# Mutating an antibody Fv against a helix-turn-helix protein

The target was a helix-turn-helix domain-containing protein, and the site covered one helix, the following loop and a nearby strand.

Target sequence: MDTPQLAEATDPTLVLLTVEEAARRLRIGRTTCFALIRAGELESIPVGRLRRVPADALAEYVARCRAQQRAA

Starting Fv: VH: QVQLVESGGGVVRPGRSLRLSCAASGFTFSKNQFNWVRQAPGKGLEWVAYINYRRGNKYYRDSVKGRFTISRDDSKNTLYLQMNSLRTEDTAVYYCAREKYEISSDDDGLNGMDVWGLGTTVTVSS VL: DIVMTQSPLSLSVTPGEPASISCRSSQSRLDDDEVFFVDWYLQKPGHSPQLLIYLESNRFSGVPDRFSGSGSGTEYTLKISRVEAEDVGVYYCMQMSYDSPTFGQGTKLEIK

The heavy chain met target residues T32 to E43, while the light chain covered V19, F34, I37 and the strand from L50 to R52. Both converged on R38. Binder residues are marked heavy or light and numbered sequentially along each chain; unmarked residues are the target's. All structures and binding effects were computed by a prediction model, not measured.

## Step 1: heavy N52R and heavy L110V

Heavy N52 hydrogen-bonded to the R38 backbone, and heavy L110 lay against F34 and A35. For this binder, the mutations were predicted to hinder binding and were dropped. The arginine reached the I37 backbone, but the shorter valine lost steady contact, which may have outweighed that gain.

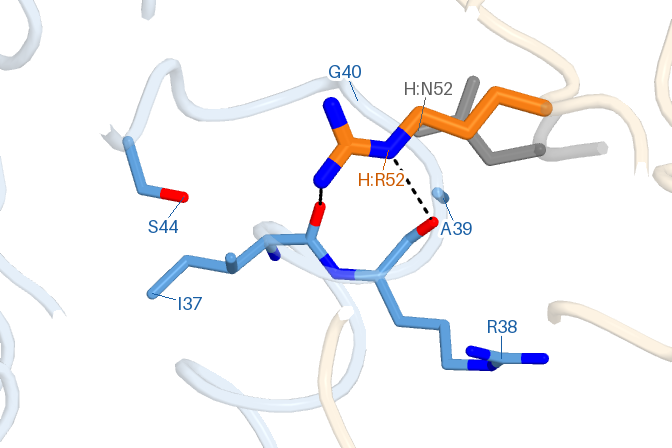
Heavy N52R near target I37 to G40, with the old side chain gray, the new one orange and target residues blue. These views use one predicted model apiece and draw its polar contacts as dashes; the discussion ignores those that don't recur across predictions.

## Step 2: heavy R54Y and heavy E99Y

Heavy R54 formed a salt bridge with E41 but sat near the like-charged R64; heavy E99 paired with R38. The mutations appeared inconsequential for predicted binding and were not kept. Both salt bridges went, perhaps offset by heavy Y54 replacing repulsion from R64 with a hydrogen bond.

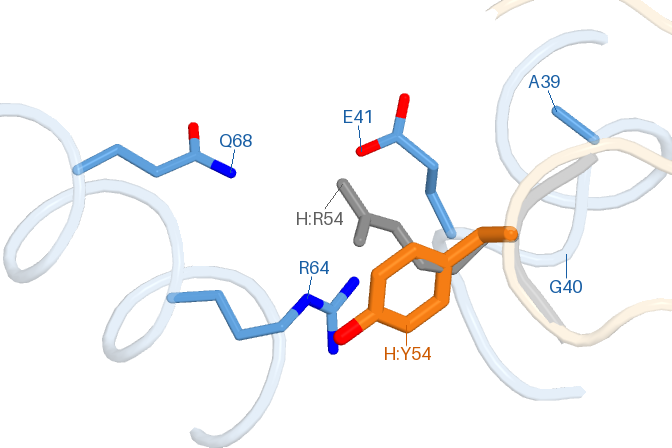
Heavy R54Y beside target E41 and R64.

## Step 3: heavy S105D and light Y98N

The heavy S105 backbone bonded to T32, and light Y98 rested on V19, F34, I37 and R51. Under these mutations, predicted affinity held steady, and the start remained the running best. The aspartate disengaged and the asparagine kept only R51, though heavy D108 possibly compensated by engaging T31 and T32.

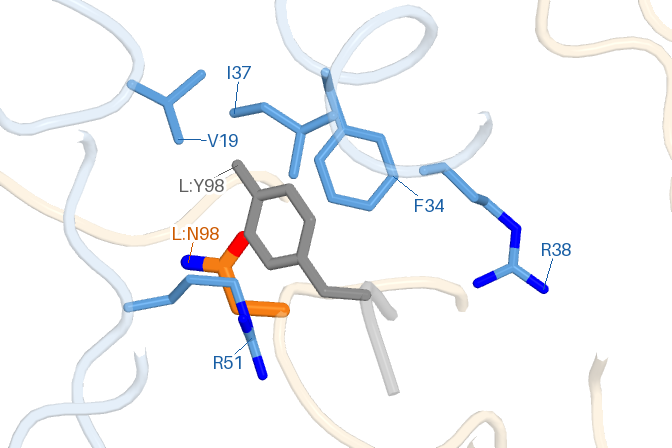
Light Y98N among target V19, F34, I37 and R51.

## Step 4: heavy Y53W and light P101L

Heavy Y53 touched E41 and shared a backbone hydrogen bond with A39; light P101 grazed R38. For this binder, the pair was predicted to help binding and became the running best. The tryptophan stayed on E41 without the backbone bond, and the leucine remained peripheral. The benefit may have been indirect, since heavy D108 gained T31 and T32, and light M96 gained F34.

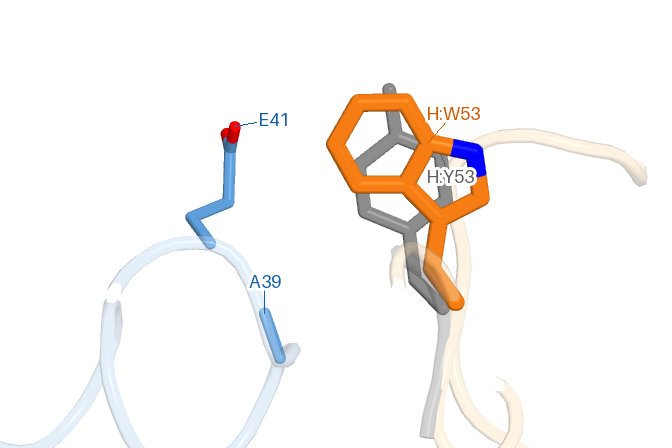
Heavy Y53W beside target A39 and E41.

## Step 5: heavy R54E and heavy Y101D

Heavy R54 and heavy Y101 both held E41, by a salt bridge and a hydrogen bond respectively. The mutations appeared severely detrimental to predicted binding and were discarded. The Fv could not be placed reliably, plausibly because both new carboxylates would have faced the acidic E41.

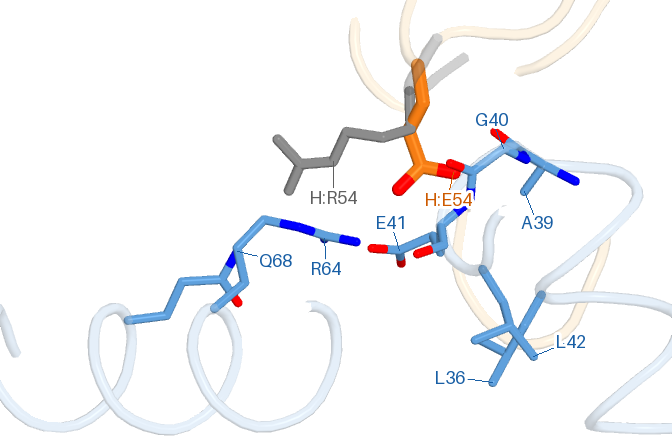
Heavy R54E, overlaid on the earlier design's pose, near target E41 and R64.

## Step 6: heavy N52D and light Y98T

Heavy N52 bonded to the R38 backbone, and light Y98 covered the hydrophobic patch around F34. Under these mutations, modelled affinity stayed about level, and neither was retained. The aspartate sat on A39 and G40 without that bond, while the threonine kept F34 and I37, which was perhaps enough packing.

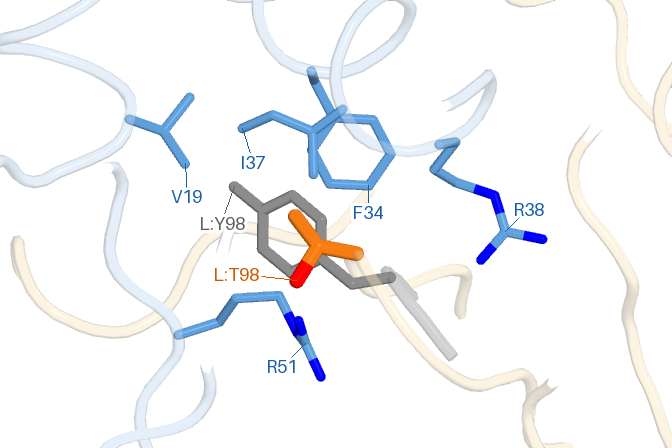
Light Y98T facing target V19, F34 and I37.

## Step 7: heavy Y50Q and light S100G

Heavy Y50 leaned on R38 and bonded to its backbone, whereas light S100 only brushed it. For this binder, the pair was predicted to hinder binding greatly and was rejected. No reliable complex emerged. Losing the ring against R38 was a likely cause, although glycine could also have loosened the light-chain loop.

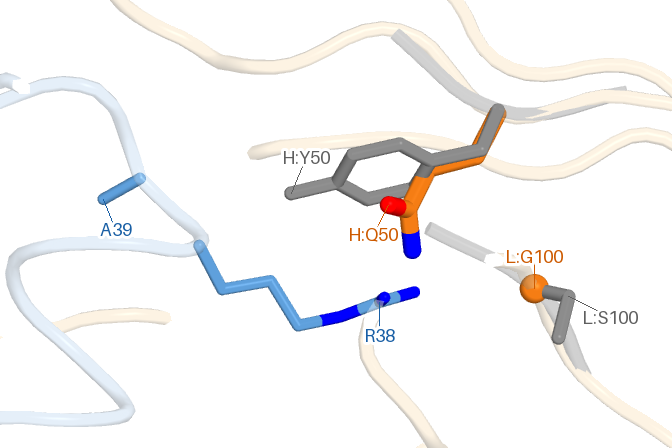
Heavy Y50Q and light S100G, superposed on the earlier design's pose, with target R38 and A39.

## Step 8: heavy R54Y and heavy E99Y

In the running best from step 4, heavy R54 still paired with E41 and heavy E99 with R38. The tyrosines again appeared neutral for predicted binding and were left out. Heavy Y54 bonded to R64 and heavy Y99 made no lasting contact, suggesting the same trade as before.

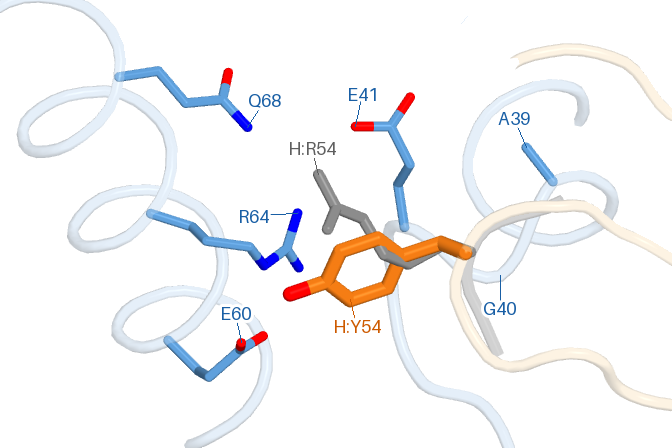
Heavy R54Y with target G40, E41 and R64.

## Step 9: light D33Y and light Y98L

Light D33 touched L50 and paired with R52; light Y98 lay across V19, F34, I37 and R51. Under these mutations, predicted affinity went up, giving a new running best. The leucine preserved the old ring's contacts. Light Y33 left the interface, but light E34 took over L50, heavy Y59 reached R51, and light D32 no longer sat near the acidic E20. Either a snugger leucine or a rearranged CDR-L1 could have been responsible.

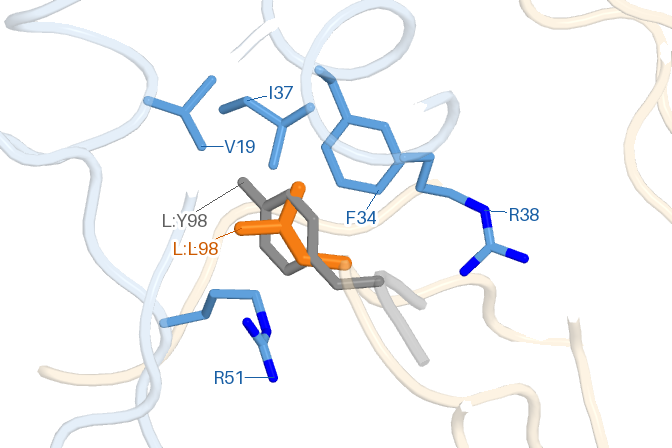
Light Y98L against target V19, F34, I37 and R51.

## Step 10: heavy Y50E and heavy Y59D

Heavy Y50 lay against R38 and heavy Y59 against R51. For this binder, the acids were predicted to hinder binding and were dropped. Each formed a salt bridge with its arginine, but charge pairing, which carries a desolvation cost, apparently could not replace aromatic packing.

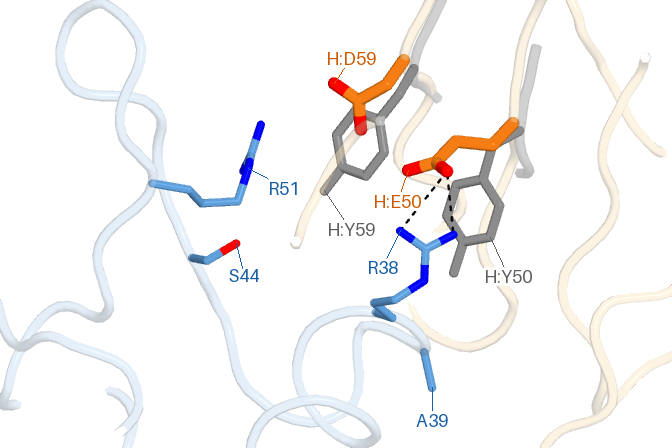
Heavy Y50E and heavy Y59D beside target R38 and R51.

## Step 11: light F37R and light S97E

Light F37 covered T31 and F34, and the light S97 backbone bonded to R38. The mutations appeared detrimental to modelled binding and were not kept. The glutamate retained that bond, but the arginine hardly reached F34, pointing to lost nonpolar packing.

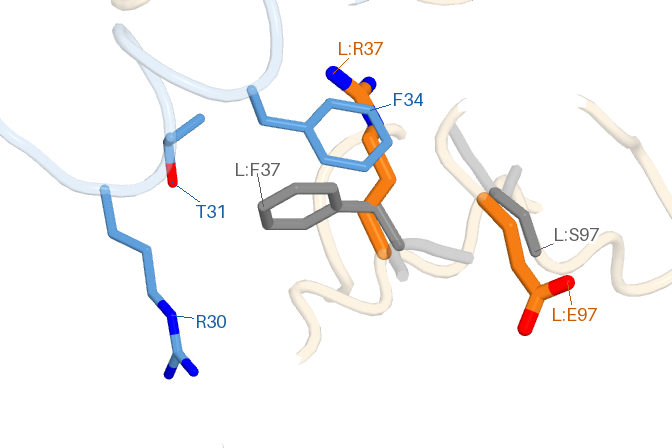
Light F37R and light S97E with target R30, T31 and F34.

## Step 12: heavy R55Y and heavy E99S

Heavy R55 bonded to the G40 backbone, touched E43 and paired with E60; heavy E99 paired with R38. Under these mutations, predicted affinity fell sharply, so the running best stood. The tyrosine merely rested on G40, and the serine held nothing steadily. Since steps 2 and 8 had tolerated losing heavy E99, heavy R55 seemed the costlier loss.

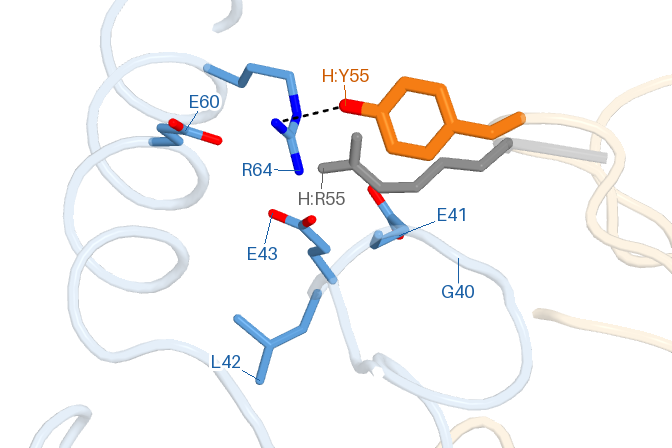
Heavy R55Y near target G40, E43 and E60.

## Step 13: heavy R54Q and light L98D

Heavy R54 contacted G40, E41 and R64, while light L98 occupied the hydrophobic patch. For this binder, the pair was predicted to hinder binding badly and was discarded. The glutamine lost R64, and the aspartate kept only R51. A charge beside V19, F34 and I37 was probably unfavorable.

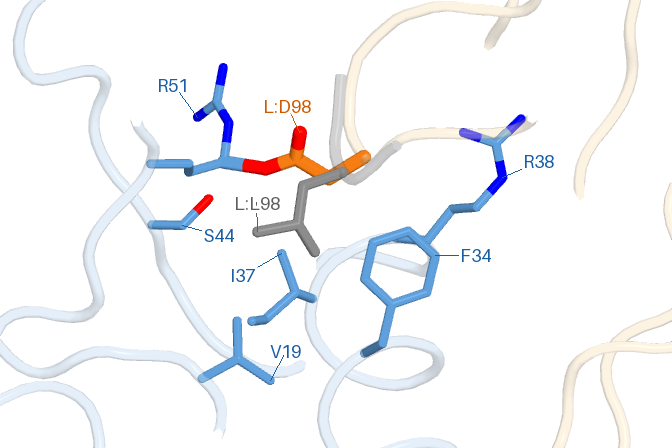
Light L98D among target V19, F34, I37 and R51.

## Step 14: light E34Y and light L98I

Light E34 gripped the strand through L50, the R51 backbone and a salt bridge with R52; light L98 spanned V19, F34 and I37. The mutations appeared harmful to predicted binding and were rejected. The tyrosine released the strand and the isoleucine missed V19, and either loss could have mattered.

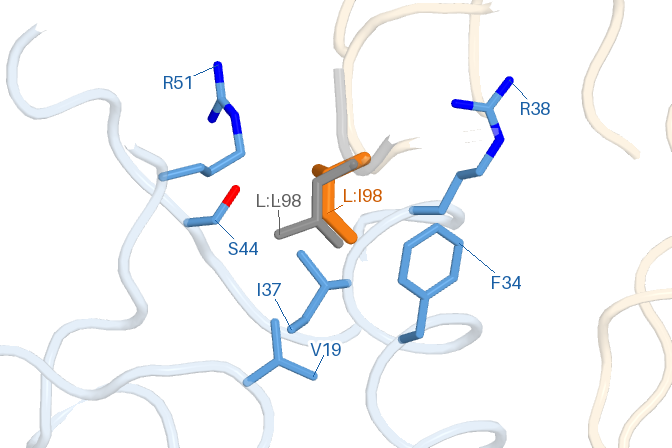
Light L98I facing target V19, F34 and I37.

## Step 15: heavy N52R and light D99T

Heavy N52 contacted R38 and A39, and light D99 paired with R51. Under these mutations, computed affinity dropped steeply, and neither was kept. The arginine again reached I37, while the threonine touched R51 without a salt bridge. That loss may have compounded crowding by the arginine, as heavy R55 slipped off E43 and heavy Y59 off R51.

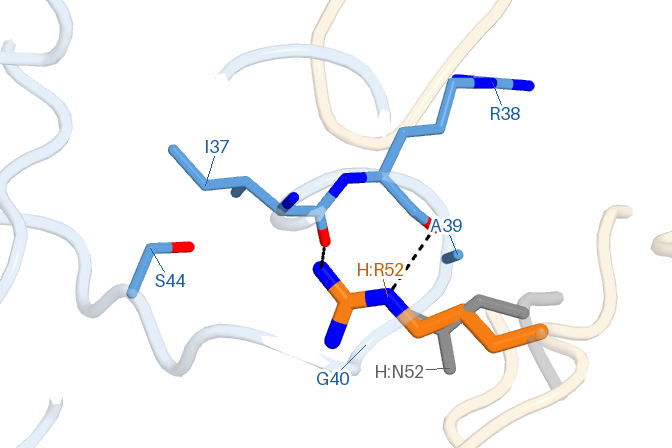
Heavy N52R alongside target I37 to G40.

## Step 16: heavy R54Q and light L98N

Heavy R54 reached G40, E41 and R64, and light L98 sat on the hydrophobic patch. For this binder, the pair was predicted to hinder binding and was set aside. The new side chains gave up R64, V19, F34 and I37. The penalty was milder than in step 13, which differed only by carrying light D98, suggesting an extra cost for charge there.

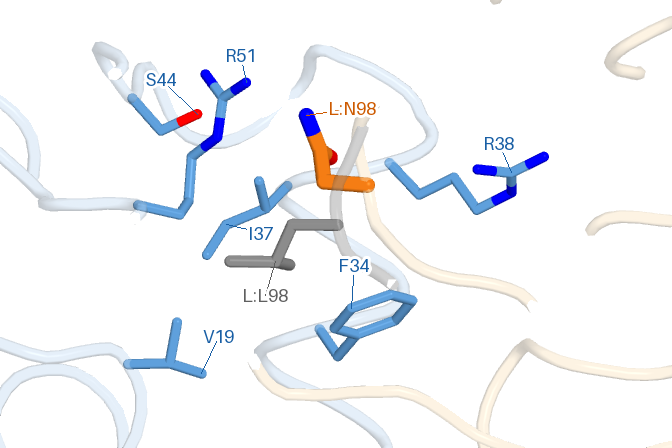
Light L98N near target V19, F34, I37 and R51.

## Step 17: heavy W53N and light L101W

Heavy W53 lay over A39 and E41, while light L101 skimmed R38. The mutations appeared strongly detrimental to predicted binding and were dropped. The asparagine scarcely reached the target. The new tryptophan pressed on R38, possibly displacing heavy Y50 and heavy N52, which both lost their packing there.

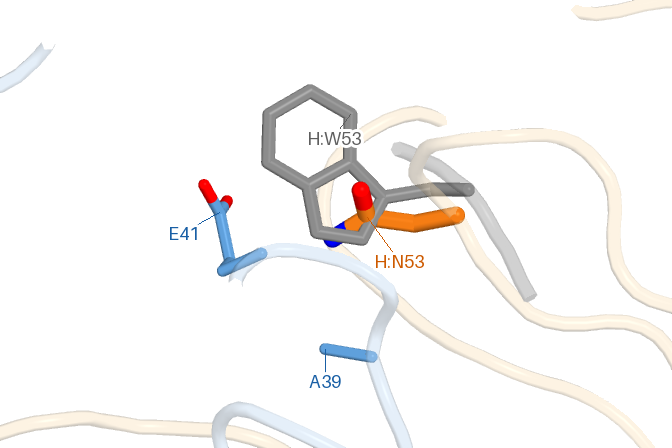
Heavy W53N beside target A39 and E41.

## What the predictions favored

The best design came from step 9. It carried heavy Y53W, light D33Y, light Y98L and light P101L, and was predicted to bind far better than the start, with a confidently modelled interface.

Final Fv: VH: QVQLVESGGGVVRPGRSLRLSCAASGFTFSKNQFNWVRQAPGKGLEWVAYINWRRGNKYYRDSVKGRFTISRDDSKNTLYLQMNSLRTEDTAVYYCAREKYEISSDDDGLNGMDVWGLGTTVTVSS VL: DIVMTQSPLSLSVTPGEPASISCRSSQSRLDDYEVFFVDWYLQKPGHSPQLLIYLESNRFSGVPDRFSGSGSGTEYTLKISRVEAEDVGVYYCMQMSLDSLTFGQGTKLEIK

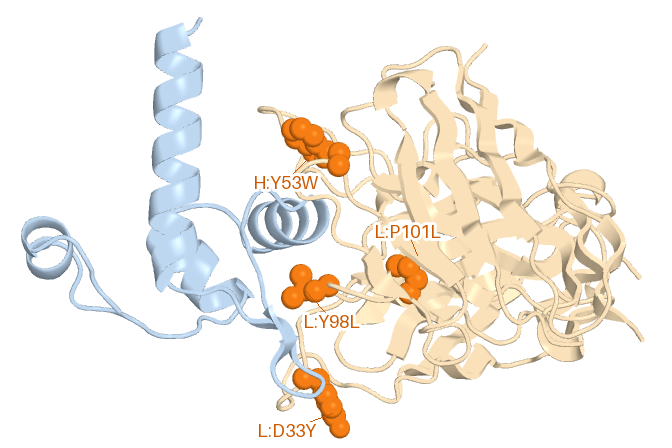
The whole final complex, with the target pale blue, the binder pale orange and side chains differing from the start as orange spheres.

Because mutations came in pairs, individual preferences remained inferences. Around R38, the predictions favored aromatic heavy Y50 and a compact residue at heavy 52. Along the loop bearing E41, they favored rings at heavy 53 and heavy 101, arginine or tyrosine at heavy 54, and arginine at heavy 55. The patch around F34 suited light F37 and light L98, although smaller uncharged residues had been tolerated in place of light Y98. The basic strand suited acids at light 34 and light 99.

The predictions disfavored acids facing E41 or the hydrophobic patch, charged replacements for packed aromatic rings, and very bulky side chains at heavy 52 or light 101.